Client: The target is a plasmid stabilization system protein from Verrucomicrobiota.

Target sequence: MIRELLRSDYFAADFEIAYAWYWRTAGESIARRYLEAVIRSVESLQRIPGQGRPRYFSHPELADIRSWRVAPPFDAHLVFYRCSENAVLLFRLLHGRRNLPSRLLEPPSAD

Starting nanobody: QVQLQESGGGLVQAGGSLRLSCTTSGFEKFPVLSSWFRQAPGEEREFVGAILDIIGITDYADSVKGRFTISRDNAKNTFYLQMNSLKTEDTAVYYCARTKGGMRQEGAAVWGQGTQVTVSS

The predicted pose of the binder on its target:
């Protein structure tokens, strides 16, 4: 059964911020490749939602979250998501650096 | 499924201005970028510019920078191309697009039907 793919407003803003950053710093060709890589990665989760790594953060709002790397060469970026019987919910899209629990809880920032 | 409808094309003298509109309807799973492309006879379709749906940042092809401006009105589900200081080389069919899935220029985009812009000297 193919699960429904849903995304939060935070995920959508994360996506646009990262896309804009690549556009400004590396040009439109690289930014478009990033966009393609994110979409391919998310479509893979729709097919095989269990493939992502379970994450065990202590904060209650981060319970039952999984992460999945964006396709190479953008694999420093992580998709954070939840899945159920019926859906894959895309929660955040963040560069995989330190301090992930606090960054997951912060609103998206263009900085 | 999203649908796009362009309007505002026509005949204009060089140095003049024209404003194109693209009205969107329907459903998309991912907000991506709203973009304009153009194609002159015998040429490849070329990128004109784009605007991000949520944060509103724009970028443009070098050939139109400073002359063309993209904007959007989210309440009307419409984005625009304001074309100023038009040149005869801007003559083309202009397409609006919703670029999704990491567009390979033309392969993953949802396209409008096109609107003709003709710039006479």
């Amino acid at each position: 059964m193919i699960r429904e793919l849903l995304r939060s407003d935070y995920f959508a803003a994360d996506f646009e911020i990262a896309y804009a950053w690549y556009w400004r710093t590396a040009g439109e060709s690289i930014a478009r490749r990033y966009l393609e890589a994110v979409i391919r990665s998310v479509e893979s989760l729709q097919r095989i939602p269990g493939q992502g790594r379970p994450r065990y953060f202590s904060h209650p709002e981060l319970a039952d979250i999984r992460s999945w790397r964006v396709a190479p060469p953008f694999d420093a970026h992580l998709v954070f998501y939840r899945c159920s019987e019926n859906a894959v919910l895309l929660f955040r899209l963040l560069h995989g650096r330190r301090n992930l629990p606090s960054r997951l809880l912060e609103p998206p920032s263009a900085d | 499924q999203v649908q796009l409808q362009e309007s505002g094309g026509g005949l204009v003298q060089a140095g003049g201005s024209l404003r194109l509109s693209c009205t969107t309807s329907g459903f998309e799973k991912f907000p991506v970028l709203s973009s304009w492309f153009r194609q002159a006879p015998g040429e490849e379709r070329e990128f004109v510019g784009a605007i991000l749906d949520i944060i509103g940042i724009t970028d443009y092809a070098d050939s139109v920078k400073g002359r063309f401006t993209i904007s959007r009105d989210n309440a009307k589900n419409t984005f625009y191309l304001q074309m100023n200081s038009l040149k005869t080389e801007d003559t083309a069919v202009y397409y609006c697009a919703r670029t999704k899935g990491g567009m390979r220029q033309e392969g993953a985009a949802v396209w409008g039907q096109g609107t003709q812009v003709t710039v006479s000297s």

Consultant: Nothing here is measured; every structure and every effect on binding is a model's prediction.

Client: Numbering each chain sequentially, would Arg104Trp in the binder's CDR3 compromise its hold on the target?

Consultant: Yes, the predicted hold weakens. Neither version has a reliable placement on the target, so contacts cannot say why. The starting nanobody remains the working design.

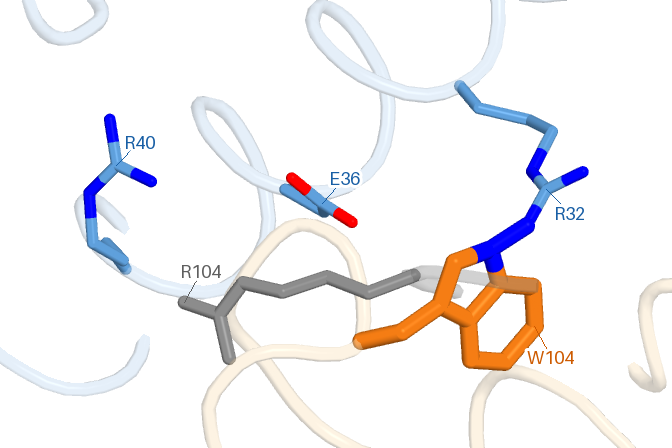
Arg104Trp, with the old side chain gray, the new one orange, and target Arg32, Glu36 and Arg40 blue. Each close-up shows one of several predicted models, with close polar atoms joined by dashes; the discussion ignores those that don't recur across predictions.

Client: Is Val32Trp/Leu52Tyr, in CDR1 and CDR2, bad news for binding?

Consultant: Yes, it is predicted to be. Both aliphatic side chains become larger aromatics, but the binding mode stays unresolved and offers no explanation. Neither is kept.

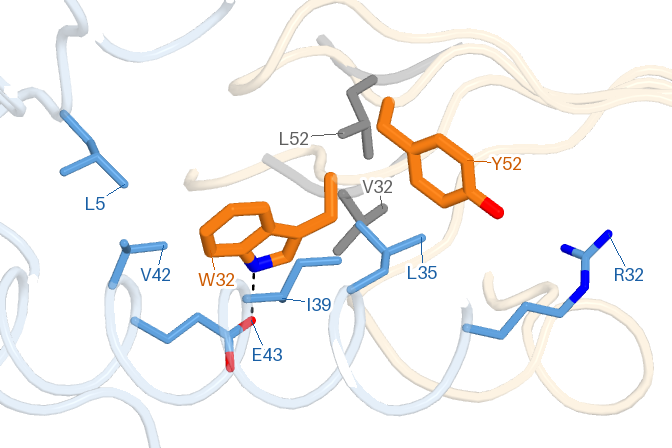
Val32Trp/Leu52Tyr, with the old binder overlaid on the new pose and target Leu5, Leu35, Ile39 and Val42 shown.

Client: Does Ile55Leu/Arg104Leu, in CDR2 and CDR3, give better affinity than the working design has?

Consultant: No, poorer predicted affinity. The pair reshapes one hydrophobic side chain and removes a positive charge, again without trustworthy contacts to interpret. It is set aside.

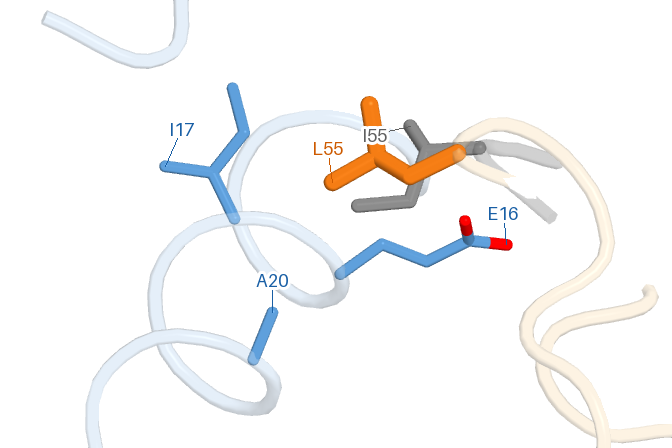
Ile55Leu with target Glu16, Ile17 and Ala20.

Client: Rate Leu33Ile, in CDR1, as positive, negative or null for affinity.

Consultant: Strongly positive, by prediction. The previously unsettled binder now takes a well-defined position, with its Ile33 against Tyr19 and Leu35 on the target's helices. Isoleucine branches nearer the backbone than leucine, so shape probably matters here beyond hydrophobicity. This becomes the working design.

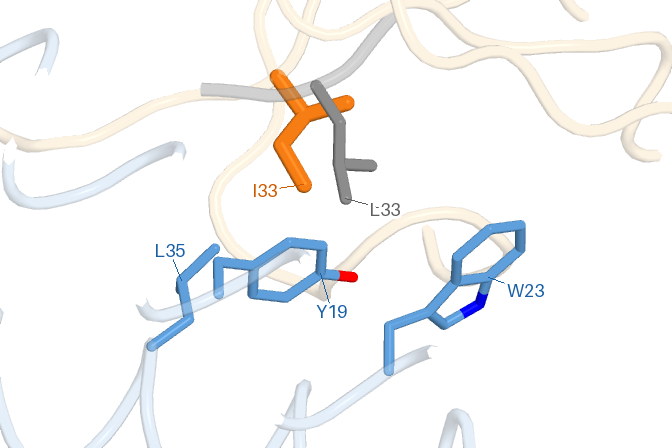
Leu33Ile with target Tyr19, Trp23 and Leu35.

Client: Would dropping Ile33Pro/Gly102Ala mean missing a better binder?

Consultant: No, drop it; predicted binding declines sharply. Binder Ile33 rests against target Tyr19 and Leu35, which CDR3's Gly102 just grazes, and with both replaced the placement becomes uncertain. Either lost packing or added bulk could be responsible.

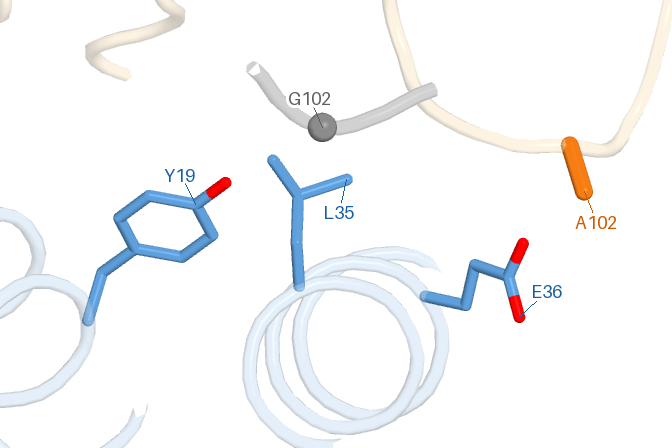
Gly102Ala overlaid on the earlier pose, with target Tyr19, Leu35 and Glu36.

Client: Would Ile55Val hurt the binder's grip?

Consultant: No, binding is expected to hold steady. Both residues lie against target Glu16 and Ile17 and hydrogen-bond to Glu16 through their backbone, so the extra carbon seems dispensable. Ile55 stays.

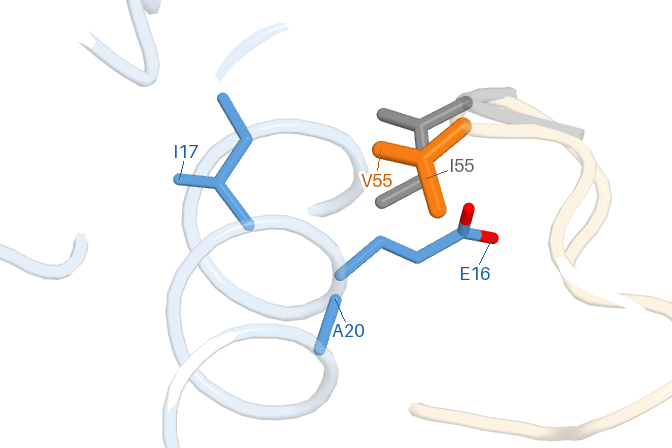
Ile55Val with target Glu16, Ile17 and Ala20.

Client: Would Gly102Leu compromise the hold?

Consultant: Yes, severely in the model. Glycine's light touch on target Tyr19 and Leu35 gives way to an unresolved pose. Leucine would ordinarily suit such neighbors, so perhaps there is no room for it. Gly102 stays.

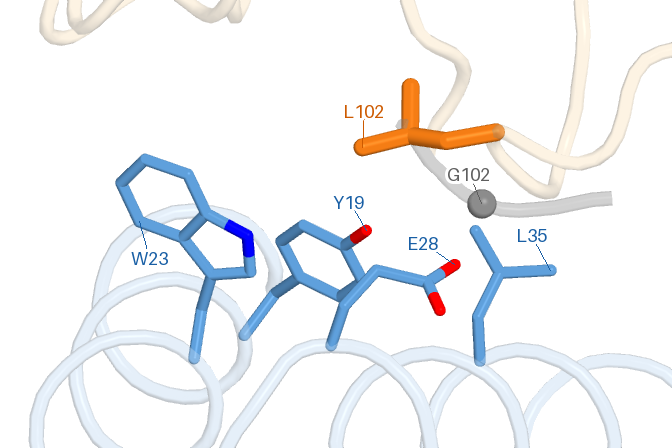
Gly102Leu overlaid on the earlier pose, with target Tyr19, Trp23, Glu28 and Leu35.

Client: Is Gly102Arg bad news for binding?

Consultant: Yes, the prediction is very bad news, and it is not kept. With a long, charged side chain where glycine skims target Tyr19 and Leu35, the binder has no dependable placement. Crowding would explain both this and the leucine result.

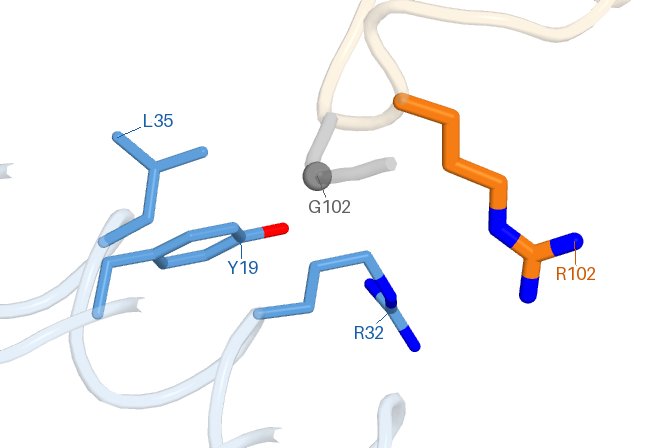
Gly102Arg with target Tyr19, Arg32 and Leu35.

Client: Does Pro31Ser/Asp53Ser improve on the working design's affinity?

Consultant: No, computed affinity is poorer, so neither carries forward. In CDR1, Pro31 leans on target Phe15, whereas serine finds no lasting partner. In CDR2, Ser53 keeps the backbone hydrogen bond to target Glu16 and removes a like charge beside it. Binder Val32 also gains contact with Phe15 and Glu16, and binder Lys29 a backbone bond to target Arg7. Losing proline's packing may outweigh all this, but the step does not separate the replacements.

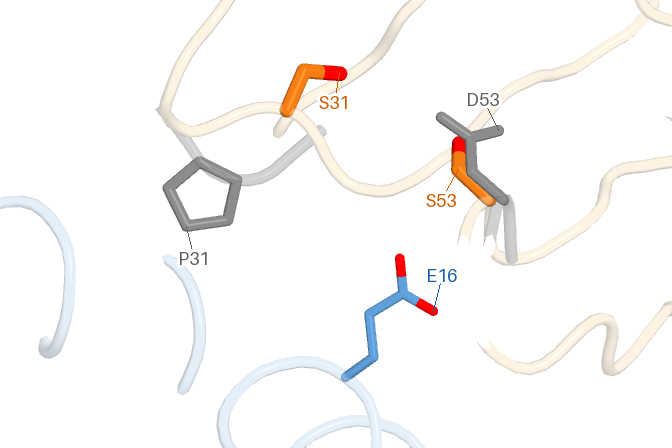
Pro31Ser/Asp53Ser and target Glu16, with the old binder overlaid on the new pose.

Client: Rate Ile54Val/Ile57Leu, both in CDR2, as positive, negative or null.

Consultant: Null for predicted affinity. Val54 retains isoleucine's contacts with target Ala13 and Glu16 but loses Ala12, while Leu57 keeps target Trp23 and adds Ala20. Binder Pro31 also reaches target Phe11. These small shifts may cancel, and the working design is unchanged.

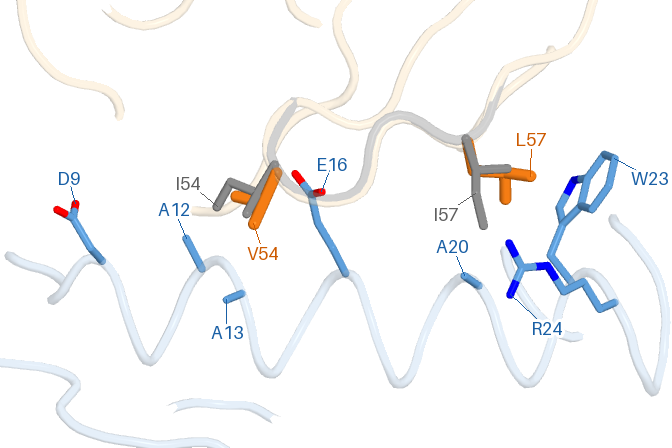
Ile54Val/Ile57Leu with target Ala12, Ala13, Glu16, Ala20 and Trp23.

Client: If I leave out Ile33Leu/Gly102Asn, do I miss a better binder?

Consultant: No, leave it out; modelled binding falls steeply. Both original residues face target Tyr19 and Leu35, and the variant has no clear pose. Restoring Leu33 undoes an earlier large gain, so asparagine's share is unknown.

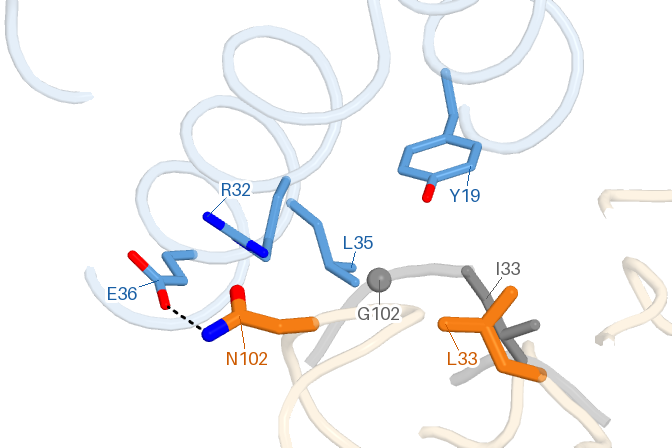
Ile33Leu/Gly102Asn with target Tyr19, Arg32, Leu35 and Glu36.

Client: Would Lys29Ser, in CDR1, hurt the grip?

Consultant: No, it is predicted to improve it. Lysine only brushes Leu5 and Arg7 on a target strand. Serine settles against Leu5 and Leu6 and hydrogen-bonds to the Leu5 backbone, suggesting that a short hydroxyl side chain suits this spot. Ser29 joins the working design.

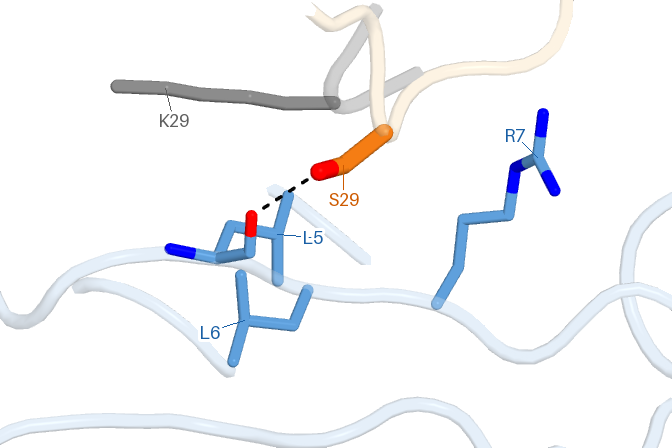
Lys29Ser with target Leu5, Leu6 and Arg7.

Client: Would Ser29Tyr compromise the hold?

Consultant: Yes, a looser hold is expected. Tyrosine still meets target Leu5 but gives up the hydrogen bond and the Leu6 contact, while binder Phe30 loses target Val42. Its hydroxyl probably sits too far out to stand in for serine's. Ser29 stays.

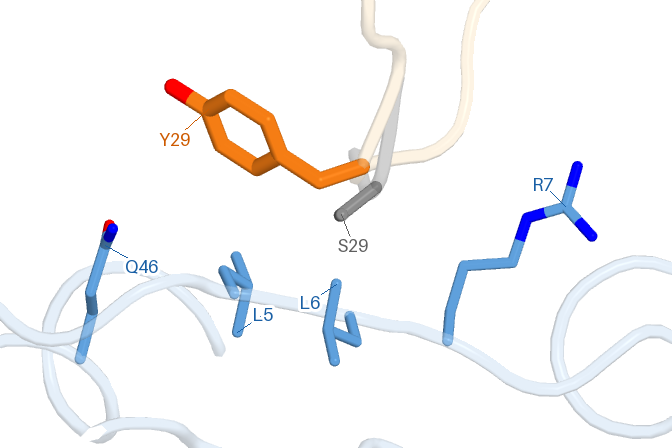
Ser29Tyr with target Leu5, Leu6, Arg7 and Gln46.

Client: Is Gly102Asp bad news for binding?

Consultant: Yes, predicted binding is far worse. Glycine lightly touches target Tyr19, Glu28 and Leu35; aspartate leaves the pose in doubt. Repulsion from that glutamate is possible, but leucine and arginine also fare badly, which points to limited space or a need for glycine's backbone freedom. Gly102 remains.

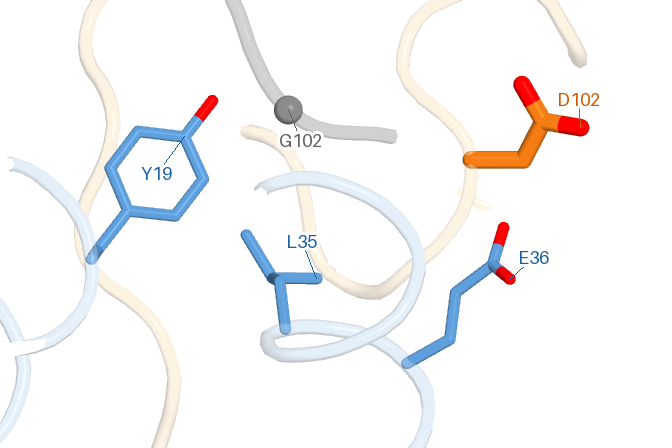
Gly102Asp overlaid on the earlier pose, with target Tyr19, Leu35 and Glu36.

Client: Does Phe30Ile/Ile57Leu give better affinity than the working design has?

Consultant: Yes, better predicted affinity, and both carry forward. CDR1's Phe30 presses on target Leu5, Ile39, Val42 and Glu43, whereas isoleucine merely grazes the first three. Leu57 again adds target Ala20 alongside Trp23. Elsewhere, the backbone of binder Glu28 now bonds to target Arg7, and binder Arg104 meets the target's own Glu28. The loops may be settling more comfortably, though neither replacement can be credited alone.

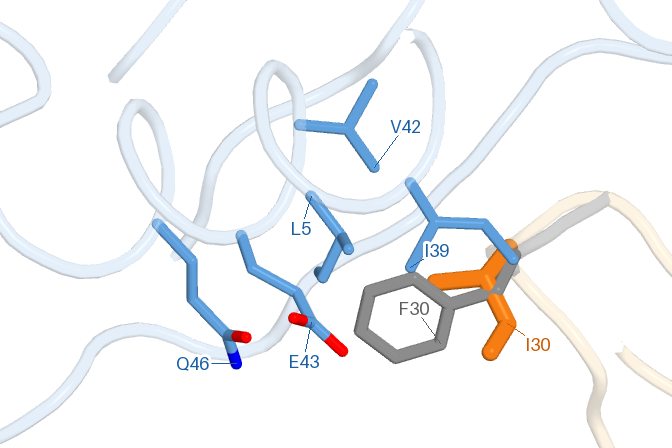
Phe30Ile with target Leu5, Ile39, Val42 and Glu43.

Client: Rate Pro31Leu/Met103Leu as positive, negative or null.

Consultant: Strongly negative for computed affinity, so both are discarded. Pro31 nestles against target Phe15, Val38 and Ile39. CDR3's Met103 lies on target Tyr19 and Trp23, its backbone hydrogen-bonded to Tyr19. The variant cannot be placed reliably. Proline's compact ring, methionine's flexibility or both may be needed.

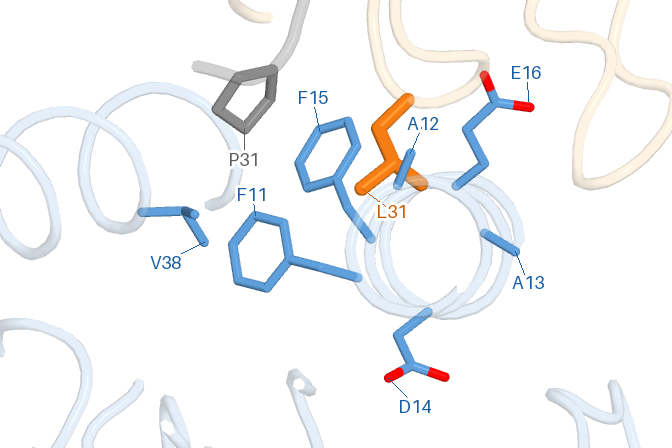
Pro31Leu overlaid on the earlier pose, with target Phe11, Phe15, Glu16 and Val38.

Client: Would dropping Ile54Val/Gln105Pro cost me a better binder?

Consultant: No, drop it; binding is predicted to decline. Val54 again loses target Ala12, and in CDR3 proline forfeits glutamine's contact with target Arg32. Valine's earlier appearance in a neutral pair casts suspicion on proline, without isolating it.

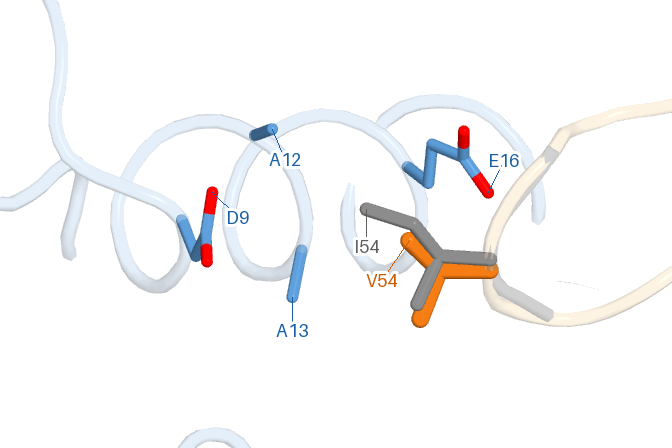
Ile54Val with target Asp9, Ala12, Ala13 and Glu16.

Client: Would Phe27Ile, in CDR1, hurt the grip?

Consultant: No, modelled binding stays about level. Phenylalanine has no consistent target contact. Isoleucine just reaches target Arg7, while binder Glu28 loses its backbone bond to that residue. The working design keeps Phe27.

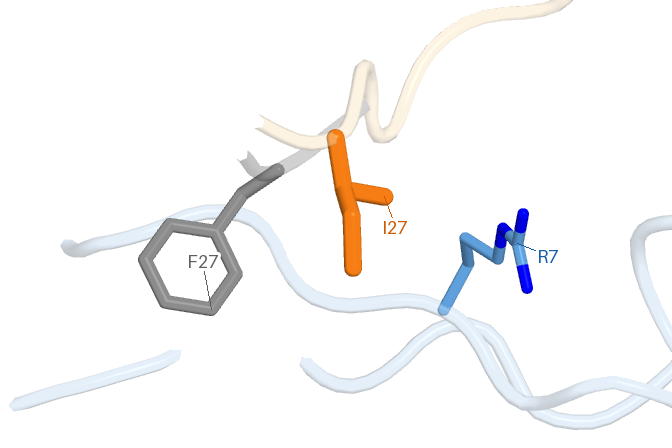
Phe27Ile with target Arg7.

Client: Would Gly101Tyr, in CDR3, compromise the hold?

Consultant: Yes, the predicted loss is large, so Gly101 stays. Glycine skims target Arg32 and Leu35, whereas tyrosine lies against Glu36. Binder Pro31 gains target Leu35, but binder Arg104 loses target Glu28. The bulky ring may displace the loop.

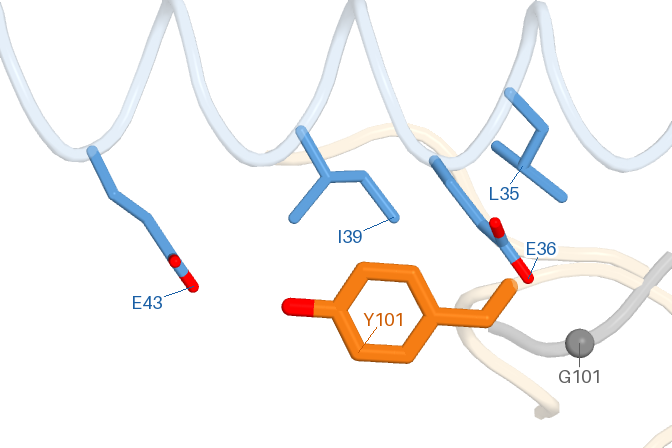
Gly101Tyr with target Leu35, Glu36, Ile39 and Glu43.

Client: Which design ranks best overall?

Consultant: Lys29Ser/Phe30Ile/Leu33Ile/Ile57Leu, which has a confidently modelled interface and far better predicted binding than the start.

Its sequence: QVQLQESGGGLVQAGGSLRLSCTTSGFESIPVISSWFRQAPGEEREFVGAILDIIGLTDYADSVKGRFTISRDNAKNTFYLQMNSLKTEDTAVYYCARTKGGMRQEGAAVWGQGTQVTVSS

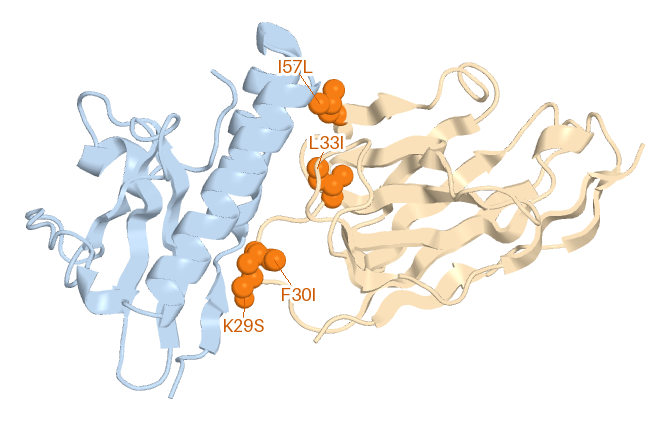
The final complex, with the target pale blue, the binder pale orange and side chains that differ from the start as orange spheres.

Client: What does this target want from a binder?

Consultant: The predictions favor closely fitted hydrophobic side chains on its helices, supported by backbone hydrogen bonds. The clearest preferences are in CDR1: isoleucine at 33 against target Tyr19 and Leu35, and a small hydrogen-bonding serine at 29 beside the target's Leu5 backbone.

In CDR2, the backbone of positions 53 to 55 holds target Glu16, with branched aliphatic side chains at 54 and 55. Paired replacements give less direct support for Ile30, for Pro31 against target Phe15, for Leu57 and Met103 around target Trp23, and for Gln105 against target Arg32.

The predictions also favor keeping glycine at binder positions 101 and 102, however slight their contacts look. Avoid bulk there, lysine or tyrosine at 29, and leucine at 33.